How does a nanobody grip a surface that is part oil and part water? The site on this anti-anti-sigma factor from Stenotrophobium rhamnosiphilum sets helical leucine and phenylalanine side chains among polar and charged groups, so a binder must cover the former without stranding the latter. No laboratory measurement is involved here: every structure and outcome is computed.

Target sequence: MANSMTTLPTTLSFSTVSALLPQADTLIASGALDLSGVTRADSAGISLLLELNRRAQARGVQLRMTGANEQIRSLLSFFGLDEILTLA

Starting nanobody: QVQLQESGGGLVQPGGSLRLSCAASGSDATILIIGWYRQAPGKQREQVATIRSTGLINYADSVKGRFTISRDNAKNTVYLQMNSLKPEDTAVYYCNAVYEYPDGIYFASWGQGTQVTVSS

Folding the sequences together gives this model.
Amino acid sequence: MANSMTTLPTTLSFSTVSALLPQADTLIASGALDLSGVTRADSAGISLLLELNRRAQARGVQLRMTGANEQIRSLLSFFGLDEILTLA
Amino acid sequence: QVQLQESGGGLVQPGGSLRLSCAASGSDATILIIGWYRQAPGKQREQVATIRSTGLINYADSVKGRFTISRDNAKNTVYLQMNSLKPEDTAVYYCNAVYEYPDGIYFASWGQGTQVTVSS
Repeated sequence: MANSMTTLPTTLSFSTVSALLPQADTLIASGALDLSGVTRADSAGISLLLELNRRAQARGVQLRMTGANEQIRSLLSFFGLDEILTLA
Repeated sequence: QVQLQESGGGLVQPGGSLRLSCAASGSDATILIIGWYRQAPGKQREQVATIRSTGLINYADSVKGRFTISRDNAKNTVYLQMNSLKPEDTAVYYCNAVYEYPDGIYFASWGQGTQVTVSS
């Protein structure tokens, strides 16, 4: 397993998404994505979460987003993603 | 990071009024949406009222006609006027803002909360 980025960075941004996207299949393999280290994002970071969810759905898996703190939950709600993503 | 400080909570009789304030400070960020949420014991936190930077206001159905959100940009403060208060309005009221820094990073902040108790 190419496990160079199994933990999401504090900032999900343009600069970090390019390293994470090639690892998408690895990131969603367990059916859970740990957001506990994430505190902020830009639009590229938001798009990454949507893309990971779409790839999981294509595999017939409901991707569980775990550990989101209150700050990231507010951010996701602002973008309407709490209706799309499964926040555990 | 934007800091939010609530004030104005307290004990009030049914039918009474309170005005909550949320002062925002501490950042070059642009606030995109700011407003009020509440959490009663044993319940999930719920949206009460929000105002977007565009001026668009949204209220929970349970408070429409009784609560009014407003904003004083000169003081960087958001208010919640609560009229015709009911026992079911008893909760800790939290201020929340989502904001964007100049480099395009989004962030969110919560206040510490202010208690509102509606009881005879």

Residues are numbered sequentially along each chain, without an antibody numbering scheme. Mutated positions always belong to the binder, and the starting nanobody is the first lead.

We begin with L to F at position 32, in CDR1, where leucine rests against target F78. Computationally, this variant binds less favorably than the current lead. It has no reliable placement on the target, so any explanation is tentative, but a rigid ring may fit poorly here.

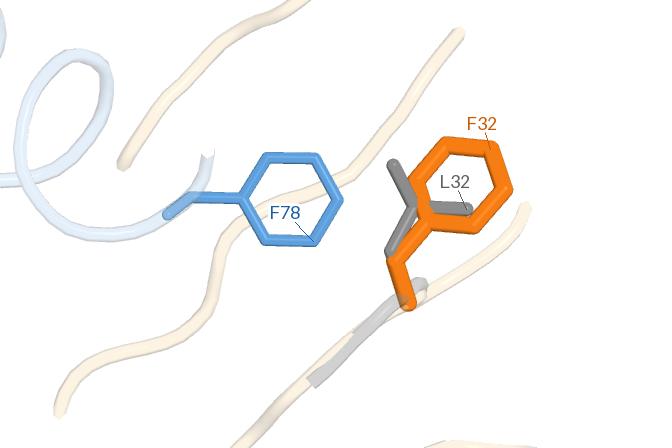
L to F at position 32 beside target F78, with the old side chain gray, the new one orange and target residues blue. These views use one predicted model apiece and draw its polar contacts as dashes; some don't hold up in repeat predictions, and the text doesn't count them.

Next is A to E at position 108, a CDR3 alanine lying against target Q71. Predicted binding trails that of the current lead, and the docking is uncertain. A long, charged side chain may not fit where a methyl group sat.

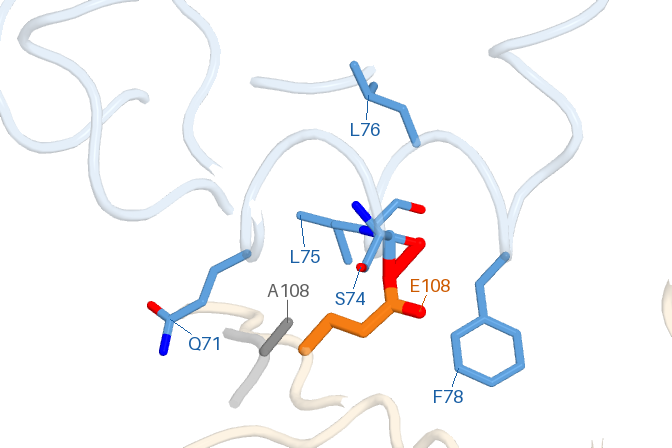
A to E at position 108, with target Q71, S74 and L75.

Consider Y to K at position 106. This CDR3 tyrosine makes a backbone-to-backbone hydrogen bond with target A41 and touches A41, D42, L75 and F79. The mutation is predicted to reduce affinity. No dependable arrangement emerges, but lysine plausibly makes a poor substitute for a ring covering hydrophobic surface.

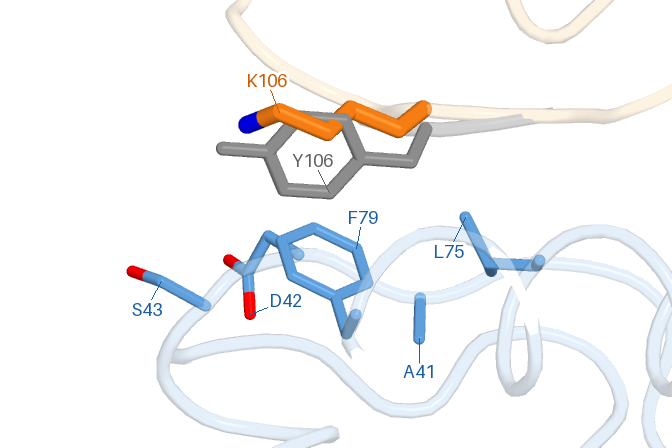
Y to K at position 106, overlaid on the lead's pose, with target A41, D42, L75 and F79.

With A to Y at position 108, a large ring replaces the methyl against target Q71. I read the prediction as a loss for binding. The complex is again poorly defined. Since both a charged and an aromatic replacement fare badly, size is the likelier problem.

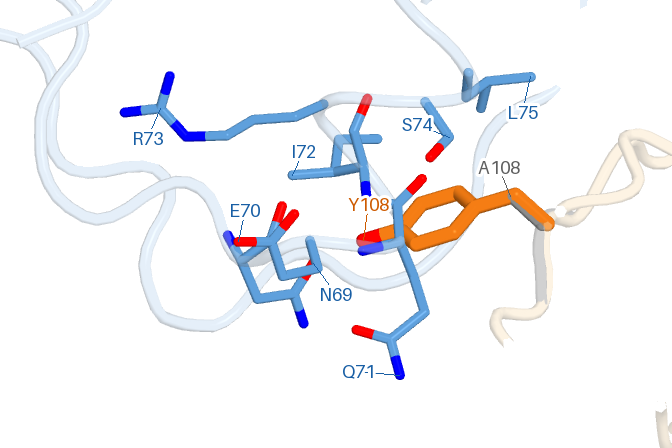
A to Y at position 108, overlaid on the lead's pose, with target E70, Q71, S74 and L75.

V to L at position 98 enlarges a CDR3 residue that contacts target S74 and F78. This mutation is expected to weaken the complex. Its contacts cannot be trusted, though leucine's extra bulk may crowd the target helix.

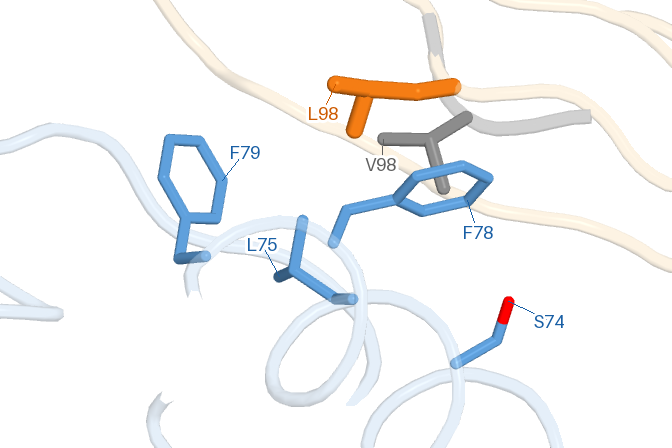
V to L at position 98, with target S74, L75, F78 and F79.

V to T at position 98 keeps the branched shape facing target S74 and F78 but swaps a methyl for a hydroxyl. In the model, the variant compares unfavorably with the current lead and finds no convincing position. The hydroxyl may lack a well-placed partner.

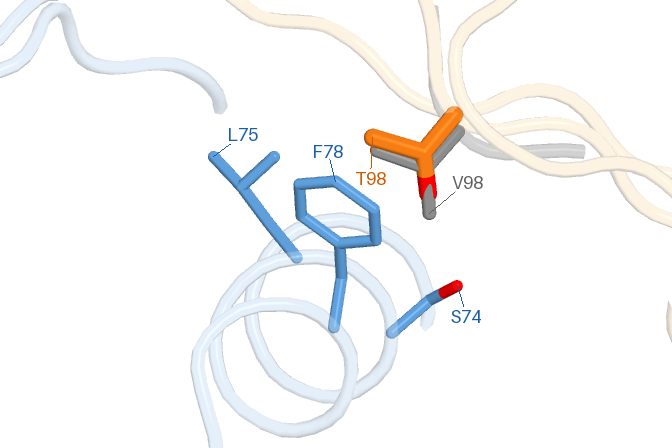
V to T at position 98, with target S74, L75 and F78.

L to R at position 32 changes the leucine on target F78 to a long, positive residue. Predicted binding far surpasses that of the current lead, and the mutation is carried forward. R32 still contacts F78, while binder Y106 gains F78 and leaves target D42. Arginine can lay its flexible chain and flat, charged tip against an aromatic ring, which may contribute to the gain.

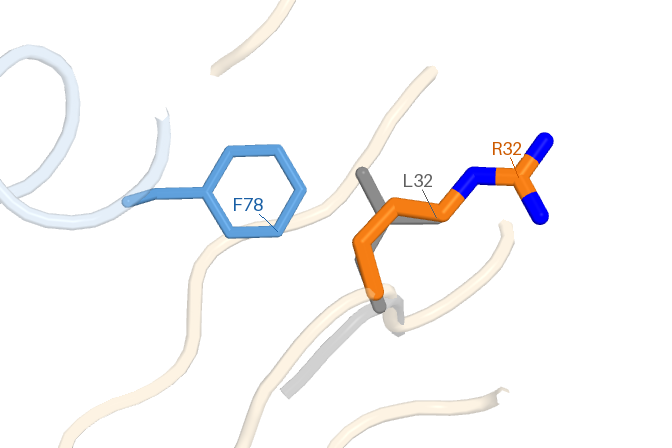
L to R at position 32, with target F78.

Next door, I to Q at position 33 replaces another CDR1 residue touching target F78. The prediction classes it as affinity-enhancing, and it joins the lead. Q33 keeps the F78 contact. Binder I105 reaches target T11 and binder W110 hydrogen-bonds to the target E70 backbone, while binder V98 loses its contact with target S74 and W110 its hydrogen bond there. Removing isoleucine's branch near the backbone may let the interface settle differently.

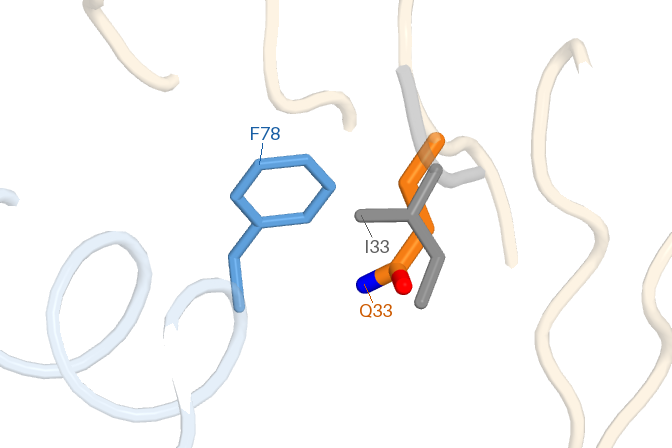
I to Q at position 33, with target F78.

F to E at position 107 alters a CDR3 ring that leans on target R40. As I see it, this is a predicted gain for binding, and the lead now carries E107. The glutamate stays against R40 and adds a hydrogen bond to target Q71. Binder A108 picks up target L75, and binder I105 lets go of T11. An acid probably suits these polar, positive surroundings, although no salt bridge is modelled.

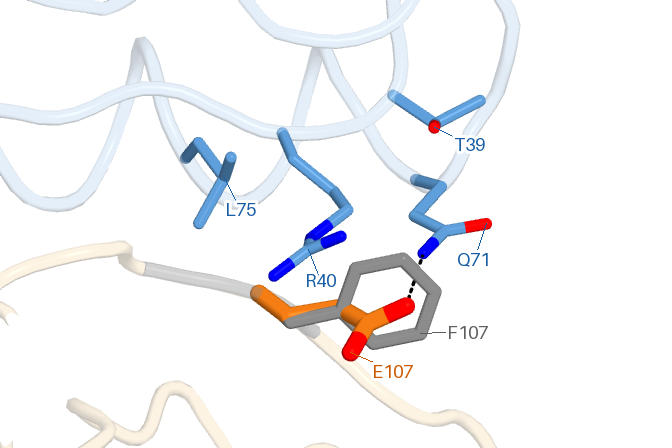
F to E at position 107, with target T39, R40, Q71 and L75.

I to V at position 105 trims a CDR3 side chain touching target R40 and D42. The complex is expected to be about as strong as before, so the current lead stays. Valine keeps R40 and loses D42, suggesting that the latter contact is worth little.

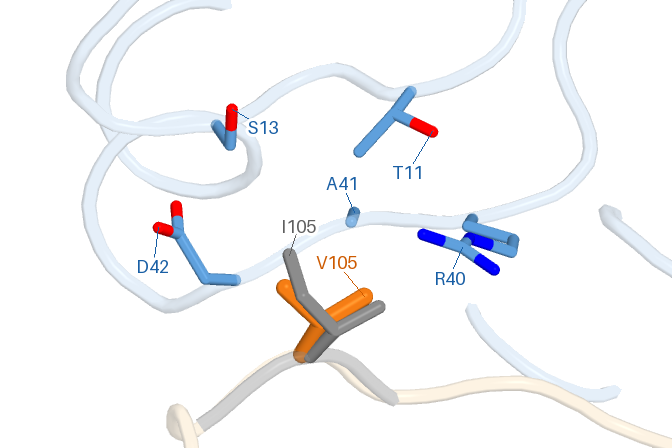
I to V at position 105, with target R40, A41 and D42.

Q to L at position 33 removes the amide beside target F78. Computationally, the variant binds comparably to the current lead, which keeps its glutamine. Leucine also touches F78, binder W110 regains its hydrogen bond to target S74, and binder A108 loses target L75. The amide itself seems unnecessary.

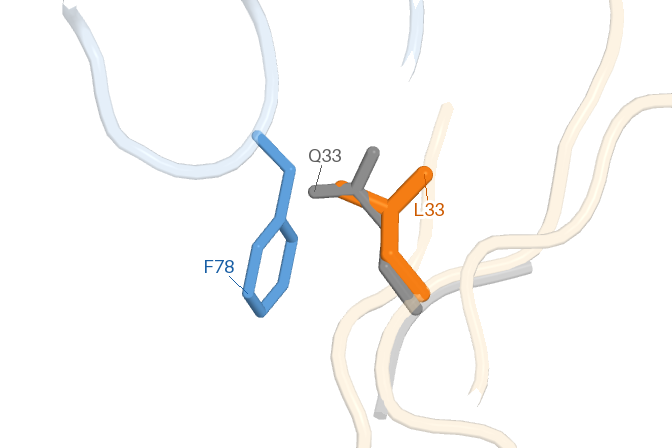
Q to L at position 33, with target F78.

G to R at position 104 adds a side chain where CDR3 only grazes target A41 and D42. Predicted binding resembles that of the current lead, and glycine stays. Arginine is just as peripheral, so its charge apparently finds nothing to engage.

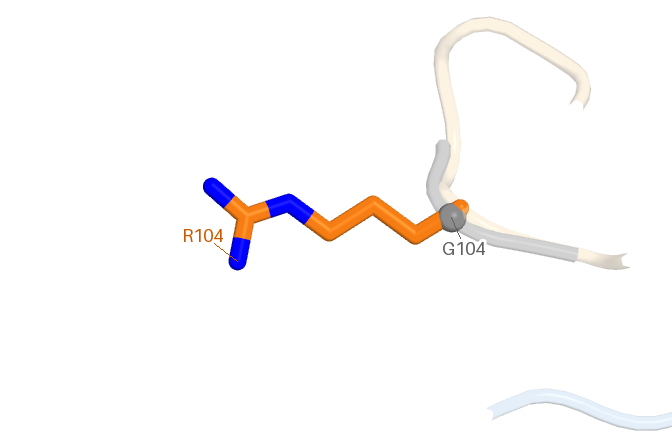
G to R at position 104, with no target residue close enough to be drawn.

Y to A at position 106 removes a ring that now contacts target F78 and F79, at the residue whose backbone pairs with target A41. The computed effect is reduced affinity. Alanine preserves the backbone bond and the F79 contact but loses F78. Binder V98 and A108 both leave target L75, while binder I105 gains T11. The ring probably supports a hydrophobic cluster that the backbone bond cannot sustain alone.

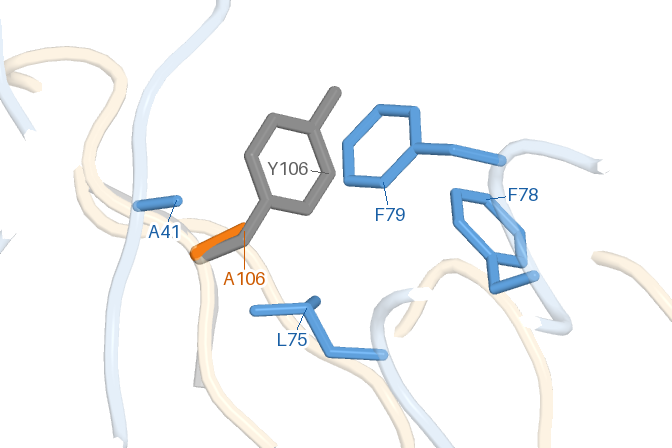
Y to A at position 106, with target A41, L75, F78 and F79.

V to N at position 98 puts an amide in place of a valine now touching target L75 and F78. I take the prediction as a draw, and valine remains. Asparagine keeps those contacts and hydrogen-bonds to target S74 and the L75 backbone, while binder R45 forms a salt bridge with target E70. The new bonds may only repay the cost of taking an amide out of water. Threonine and leucine were tested on an earlier lead, so they are not directly comparable.

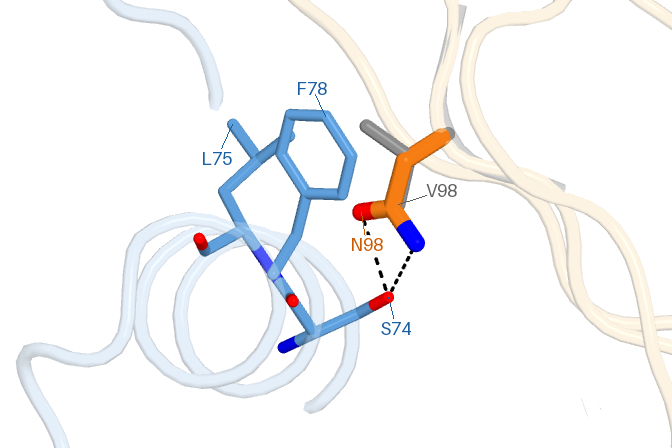
V to N at position 98, with target S74, L75 and F78.

Q to S at position 33 shortens the side chain on target F78. This is expected to leave binding essentially unchanged, and it is not adopted. Serine still reaches F78, though binder A108 loses target L75. With glutamine, leucine and serine all alike, the earlier gain probably came from removing isoleucine.

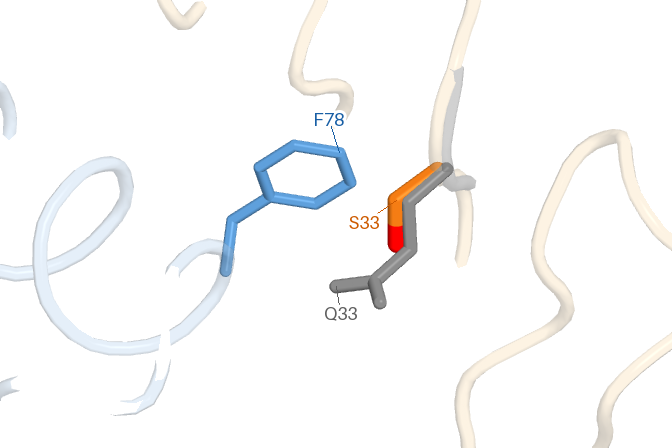
Q to S at position 33, with target F78.

A to S at position 108 adds a hydroxyl to a residue that touches target Q71 and L75 and hydrogen-bonds to Q71 through its backbone. Modelled binding is comparable to that of the current lead, so alanine stays. Serine keeps the backbone bond and the L75 contact, adding hydrogen bonds to the Q71 backbone and target S74. It seems small enough to fit, but its bonds may merely replace those to water.

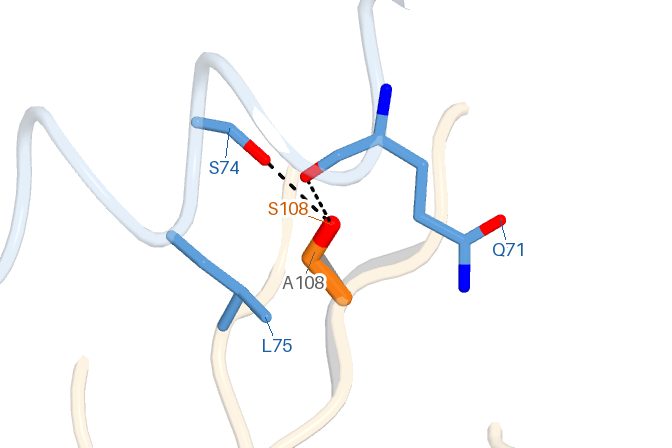
A to S at position 108, with target Q71, S74 and L75.

R to Y at position 32 exchanges the arginine on target F78 for an aromatic residue. Predicted binding falls behind that of the current lead. Tyrosine touches F78, but binder Y106 shifts from F78 to target D42, and binder V98 and A108 lose target L75. As with phenylalanine, a ring here may keep the binder from seating well.

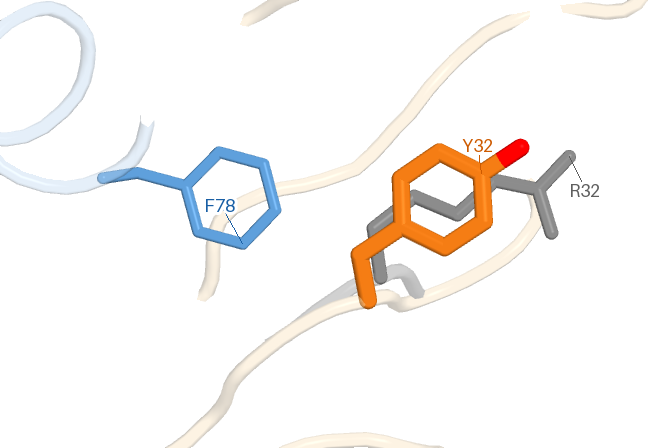
R to Y at position 32, with target F78.

The best design overall combines L to R at position 32, I to Q at position 33 and F to E at position 107. It is predicted to bind far better than the starting nanobody, with a confidently modelled interface.

Final nanobody: QVQLQESGGGLVQPGGSLRLSCAASGSDATIRQIGWYRQAPGKQREQVATIRSTGLINYADSVKGRFTISRDNAKNTVYLQMNSLKPEDTAVYYCNAVYEYPDGIYEASWGQGTQVTVSS

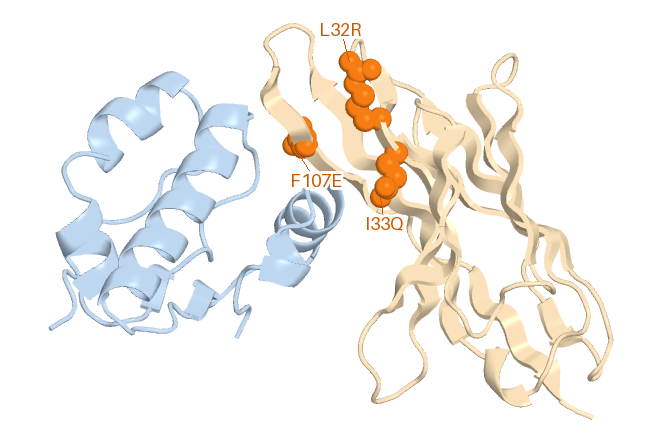
The final complex, with the target pale blue, the binder pale orange and side chains that differ from the start as orange spheres.

The predictions favor a binder that surrounds target F78, here with R32, Q33, R52, V98 and Y106, and covers neighboring L75 and F79. They prefer arginine at binder position 32, tyrosine at 106, a compact valine or asparagine at 98, and alanine or serine at 108. At 107, they favor glutamate beside target R40 and Q71. Position 33 accepts glutamine, leucine or serine, and positions 104 and 105 tolerate the mutations tried. Hydrogen bonds from binder Y106 to the target A41 backbone, N96 to S74 and W110 to the E70 backbone complete the modelled interface.

The predictions argue against rings at 32, isoleucine at 33, bulk at 108, loss of the ring at 106 and, at least in the starting design, leucine or threonine at 98. They also show that extra hydrogen bonds do not by themselves make a better design.